Biochemist: The target is a NIPSNAP family protein from Roseibium, possibly just one domain of it: MLYDHRTYTCRPGTIKKHLKLYGEHGYDVQRKHLGQPVVYGAVESGNVNSYVHIWVYKDAADRAQRRAALGADPAWQAYLTKSADAAFLVSQVNQLMLPTAFFDPSET

The starting binder is a nanobody, numbered sequentially rather than by an antibody scheme: QVQLQESGGGLVQPGGSLRLSCAASGTIYLDDYMGWYRQAPGKERELVASIFLSGIAKYAESVEGRFTISRDNVKNTLYLQMNSLKPEDTAMYYCRDLLIPSWGQGTQVTVSS

Where does it sit?

Structural biologist: Across a helical surface of the target that includes Arg67, Gly71, Trp76, Gln77, Leu80 and Ala84, and on the strand running from Val90 to Gln92. The nanobody's CDR1 aspartates meet target arginines, CDR2 rests on the helices, and CDR3 reaches the strand. All structures and outcomes here come from prediction, not measurement, and real binding may differ.

Biochemist: The first trial mutates the nanobody with Tyr33→Leu + Leu99→Asn. Would it be predicted to bind less well than the start?

Structural biologist: No, better, so it becomes the incumbent, the design that subsequent mutations build on. Leu33 in CDR1 leans on target Leu80, as the tyrosine did. In CDR3, Leu99 lay against target Leu80, Ser83, Ala84 and Leu89; Asn99 instead hydrogen-bonds to Ser83 and the backbone of Leu80 and Ala84. An amide plausibly suits those exposed polar groups, though either mutation could be responsible. Binder Asp32 also gains a hydrogen bond to target Trp76, while binder Ser54 leaves target Gly71.

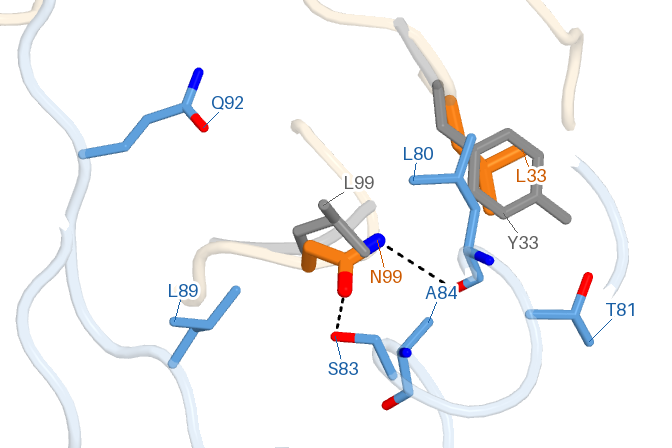
Tyr33→Leu + Leu99→Asn near Leu80, Ser83 and Ala84, with old side chains gray, new ones orange and target residues blue. Here and below, any dashes link polar atoms that lie close in one sampled model; some don't hold up in repeat predictions, and the text doesn't count them.

Biochemist: Compare Tyr29→Gln + Leu98→Tyr with the incumbent. Which is predicted to bind more tightly?

Structural biologist: The incumbent, by far. Tyr29 in CDR1 only grazes target Asn94 and Leu96, and Leu98 in CDR3 only brushes target Ala84. Yet the variant has no reliable placement, a loss those faint contacts don't explain.

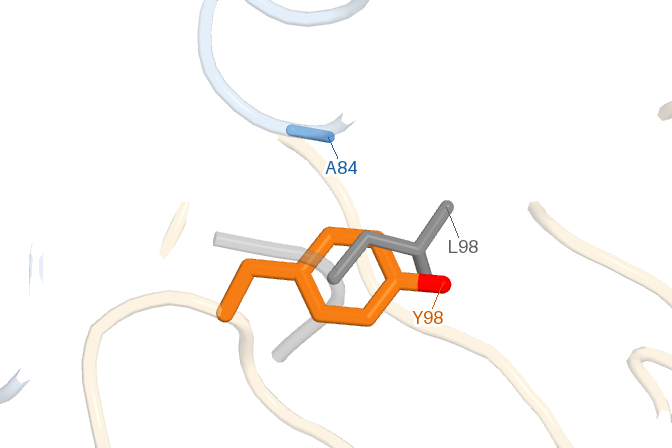
Leu98→Tyr beside target Ala84, superimposed on the earlier design's pose.

Biochemist: Claim: Ile28→Gly + Ile56→Lys is a better predicted binder than the incumbent. Agree?

Structural biologist: Agreed, and both mutations carry forward. Ile28 in CDR1 had no stable contact, while Gly28 just reaches target Asn94. Lys56 in CDR2 skims target Gln77, as isoleucine did. Binder Ser54 gains a hydrogen bond to Gln77 and binder Gln1 meets target Val93, although binder Asp31 loses its salt bridges to target Arg6 and Arg67. Shedding exposed hydrophobic groups or loosening CDR1 might help.

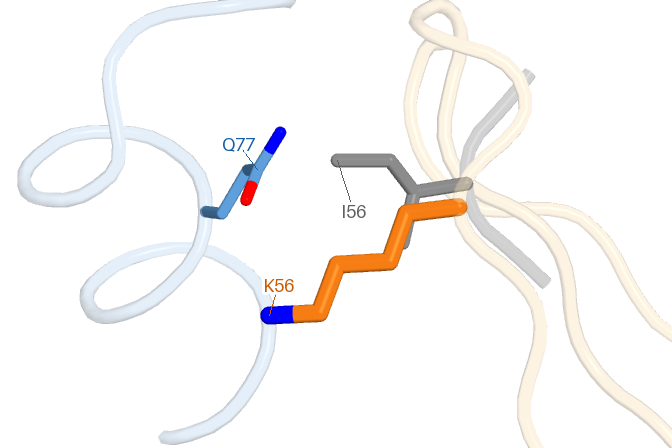
Ile56→Lys beside target Gln77.

Biochemist: Would Leu53→Ala + Asn99→Leu be expected to bind less well than the incumbent?

Structural biologist: Yes, much less well. Leu53 in CDR2 covers target Gly71, and alanine seems too short to reach. Leu99 touches target Leu80 and Ala84 but cannot make asparagine's side-chain hydrogen bonds. The binder's Asp32 bond to target Trp76 also disappears, as do its contacts with target Val90 through Pro101 and Val93 through Gln1.

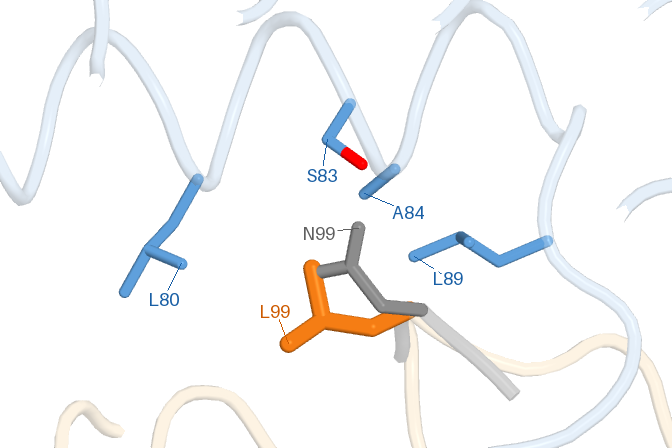
Asn99→Leu among target Leu80, Ser83, Ala84 and Leu89.

Biochemist: Between Asp32→Asn + Ile100→Pro and the incumbent, which has the stronger predicted binding?

Structural biologist: The incumbent, by a wide margin; the variant's position is uncertain. Asp32 in CDR1 bonds to target Trp76 and rests on Leu80, while Ile100 in CDR3 lies along target Leu89 through Gln92. Asparagine removes a charge, and proline constrains the backbone, so either could disturb an anchor.

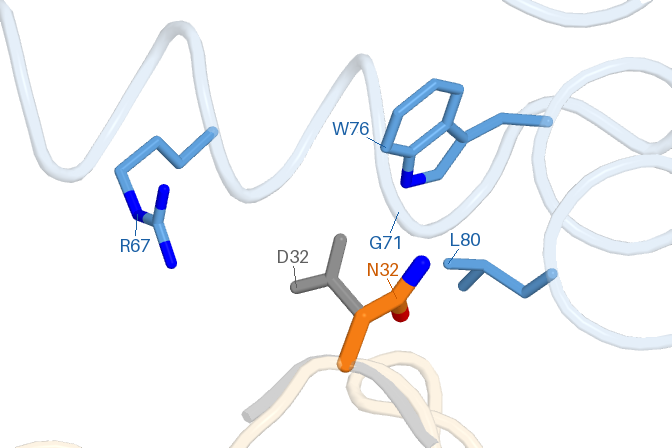
Asp32→Asn near target Arg67, Trp76 and Leu80, overlaid on the earlier design's pose.

Biochemist: Suppose I claim that Tyr29→Trp + Ile100→Tyr improves predicted binding.

Structural biologist: I disagree; it comes out far worse. Tyr29 now grazes target Arg63, whereas Trp29 finds no lasting partner. Tyr100 covers the same target stretch as isoleucine, Leu89 through Gln92, and binder Gln1 leaves target Val93. The ring may fit less snugly, but the contacts hardly explain so large a drop.

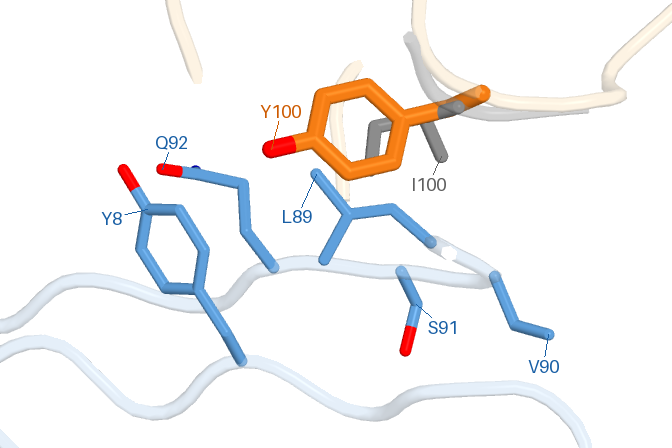
Ile100→Tyr along target Leu89, Val90, Ser91 and Gln92.

Biochemist: Would Leu53→Ile + Leu98→Ile weaken predicted binding?

Structural biologist: Yes, greatly, with no dependable binding arrangement. The leucines sat against target Gly71 and, lightly, Ala84, respectively. Isoleucine is equally hydrophobic but branches closer to the backbone, so shape may matter at one or both positions.

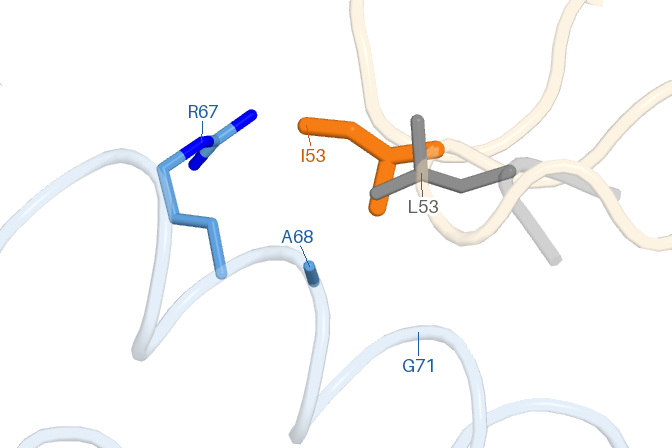
Leu53→Ile near target Arg67, Ala68 and Gly71.

Biochemist: Compare Lys56→Ile + Asn99→Leu with the incumbent. Which should bind more tightly in the predictions?

Structural biologist: The incumbent does. Position 56 skims target Gln77 either way, while Leu99 trades asparagine's hydrogen bonds for packing against target Leu80 and Ser83. Binder Leu53 gains target Arg67, but binder Ser54 loses its bond to Gln77 and Gln1 slips off target Val93. That Ser54 bond arrived alongside Lys56, suggesting an indirect link.

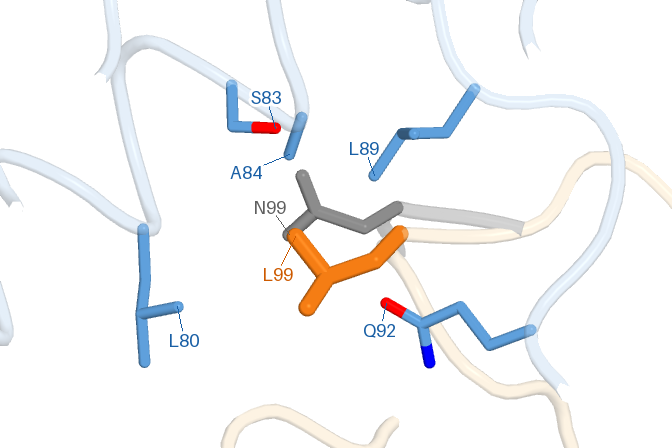
Asn99→Leu beside target Leu80, Ser83 and Ala84.

Biochemist: Claim: Asp31→Tyr + Leu98→Ile is predicted to beat the incumbent. Agree or disagree?

Structural biologist: Disagree; it fares far worse and cannot be placed with confidence. Asp31 in CDR1 only brushes target Gln92, as Leu98 does Ala84. Swapping a small acid for a ring near target arginines could be costly, but Ile98 also appeared in an earlier variant that lost its placement.

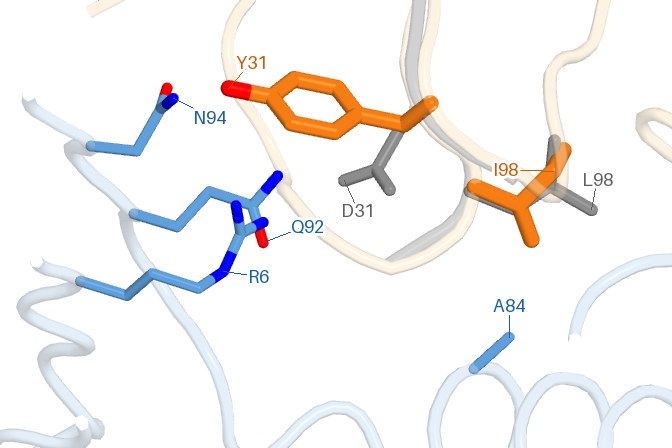
Asp31→Tyr + Leu98→Ile with target Arg6, Ala84, Gln92 and Asn94.

Biochemist: Would Leu33→Gln + Lys56→Gln be predicted to bind less well?

Structural biologist: Yes, far less well, and its orientation is unresolved. Leu33 makes a hydrophobic contact with target Leu80, which a polar amide would probably serve poorly. Lys56 is marginal to target Gln77, though its replacement may contribute.

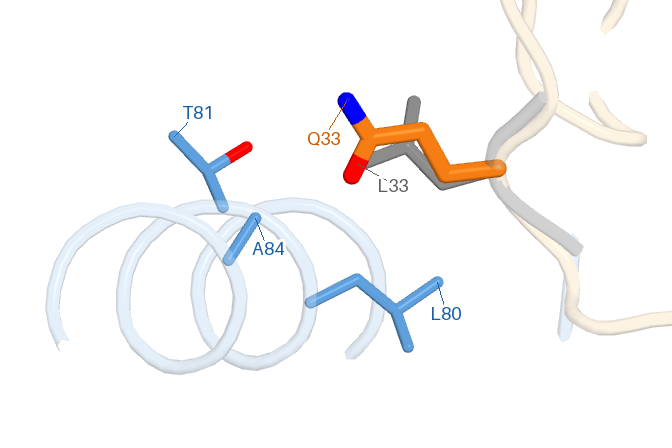
Leu33→Gln near target Leu80, Thr81 and Ala84, superimposed on the earlier design's pose.

Biochemist: Lys56→Leu + Leu98→Tyr or the incumbent: which is the tighter predicted binder?

Structural biologist: The incumbent, easily. The original side chains scarcely reach target Gln77 and Ala84, yet the variant has no trustworthy pose. Perhaps Leu98 supports the shape of CDR3, a role that target contacts would not reveal.

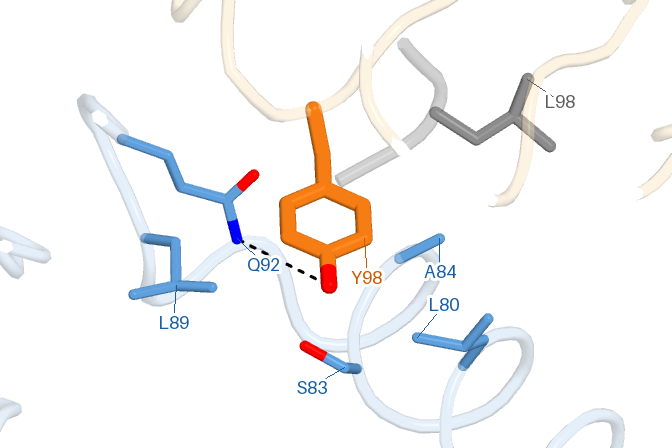
Leu98→Tyr near target Leu80, Ser83 and Ala84.

Biochemist: Would you agree that Tyr29→Ile + Ile100→Val is a better predicted binder?

Structural biologist: No, it is much worse. Ile29 loses tyrosine's faint contact with target Arg63. Val100 keeps target Gln92 but gives up Leu89, Val90 and Ser91, and binder Gln1 leaves target Val93. Valine is just one carbon smaller, but apparently too short to span this strand.

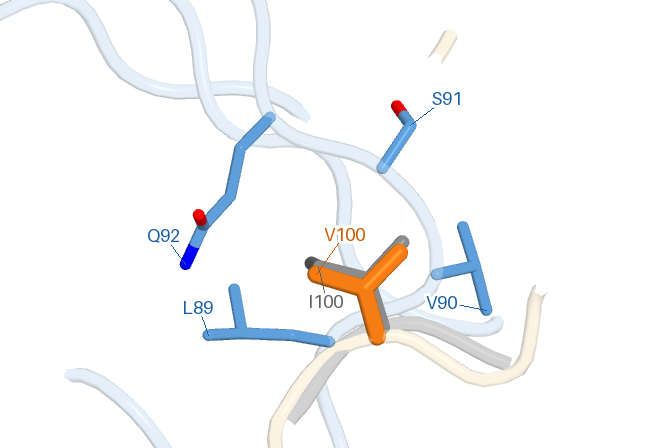
Ile100→Val by target Leu89, Val90, Ser91 and Gln92.

Biochemist: Is Tyr29→Phe + Leu98→Phe expected to bind less well than the incumbent?

Structural biologist: Yes, by a lot, with no credible placement. Position 29, at the edge of target Arg63, loses only a hydroxyl, while position 98, by target Ala84, gains a rigid ring. That ring might crowd CDR3, but the old contacts cannot settle it.

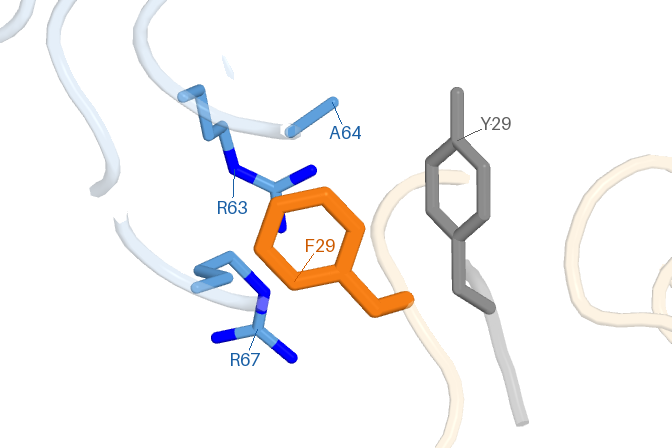
Tyr29→Phe near target Arg63, Ala64 and Arg67, overlaid on the earlier design's pose.

Biochemist: Compare Tyr29→Phe + Asn99→Met with the incumbent. Which do the predictions favor?

Structural biologist: The incumbent, strongly. Phe29 has no persistent contact where tyrosine grazed target Arg63. Met99 lies against target Leu80, Ser83 and Ala84 without asparagine's hydrogen bonds, and binder Gln1 loses target Val93. Every pair replacing Tyr29 has done badly, so it may matter more than its contacts suggest.

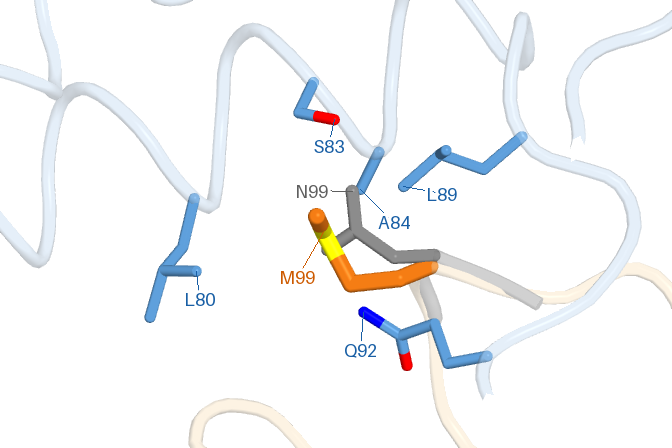
Asn99→Met among target Leu80, Ser83 and Ala84.

Biochemist: Claim: Leu98→Thr + Asn99→Gly improves on the incumbent's predicted binding.

Structural biologist: I disagree; it is far worse, and where it sits is unclear. Glycine removes the side chain that bonds to target Leu80, Ser83 and Ala84, while threonine puts a smaller, polar group beside Ala84. Together they may leave CDR3 too loose.

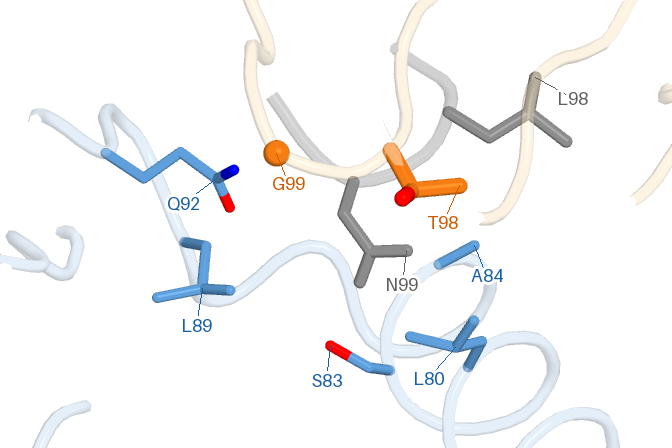
Leu98→Thr + Asn99→Gly near target Leu80, Ser83, Ala84 and Leu89.

Biochemist: Would Asp32→Glu + Leu53→Tyr lower predicted affinity?

Structural biologist: Yes, it does. The longer Glu32 keeps aspartate's contacts with target Trp76 and Leu80, adding packing on Trp76 and a salt bridge to Arg67. Tyr53 shifts from target Gly71 to Arg67 and Ala68. Binder Asp31 regains target Arg6, binder Ser54 bonds to target Gly71's backbone instead of Gln77, and binder Gln1 leaves target Val93. Extra salt bridges needn't help, perhaps because exposed charges are already well hydrated.

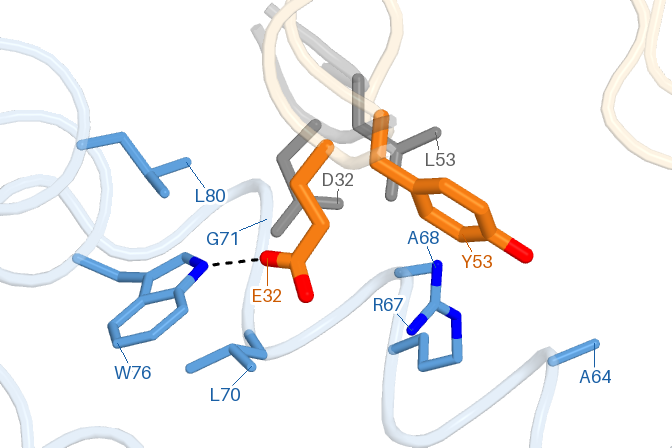
Asp32→Glu + Leu53→Tyr with target Arg67, Ala68, Gly71, Trp76 and Leu80.

Biochemist: Compare Asn99→Leu + Pro101→Gly with the incumbent. Which is predicted to bind more tightly?

Structural biologist: The variant, which becomes the incumbent. Leu99 gives up asparagine's hydrogen bonds and rests on target Leu80 alone. Gly101 in CDR3 loses proline's contact with target Val90, binder Ile100 leaves target Leu89, and Gln1 leaves target Val93. These losses don't explain the gain. Since restoring Leu99 accompanied setbacks earlier, glycine may let the loop settle differently, but neither mutation is tested alone.

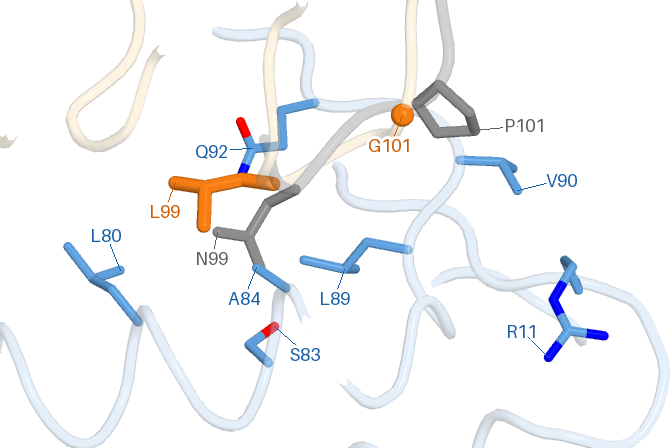
Asn99→Leu + Pro101→Gly near target Leu80, Ala84, Leu89 and Val90.

Biochemist: Which design is best overall?

Structural biologist: That one, with a confidently modelled interface and far better predicted binding than the start. It carries Ile28→Gly + Tyr33→Leu + Ile56→Lys + Pro101→Gly, with leucine back at 99.

Its sequence is: QVQLQESGGGLVQPGGSLRLSCAASGTGYLDDLMGWYRQAPGKERELVASIFLSGKAKYAESVEGRFTISRDNVKNTLYLQMNSLKPEDTAMYYCRDLLIGSWGQGTQVTVSS

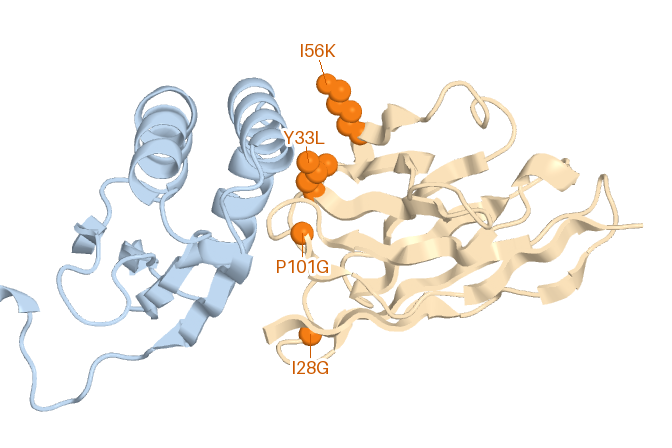
The final complex, with the target pale blue, the binder pale orange and side chains differing from the start as orange spheres.

Biochemist: So what does this target want from a binder?

Structural biologist: The predictions favor hydrophobic cover for target Leu80, supplied by binder Phe52 and Leu99, with polar partners nearby. Binder Asp32 also rests on Leu80 and hydrogen-bonds to target Trp76, while the small Ser54 sits against target Ala72 and bonds to Gln77. Against target Val90, Ser91 and Gln92, they favor a medium, branched hydrophobic side chain, Ile100, over valine, tyrosine or proline.

Position 99 accepts asparagine or leucine depending on its surroundings, and the best design pairs leucine with a flexible Gly101. The predictions also favor keeping Tyr29, Leu53 and especially Leu98 despite their modest contacts, and avoiding a polar residue at 33, a hydrophobic one at 56, or salt bridges added for their own sake. Because every mutation comes in a pair, each single-position preference remains an inference.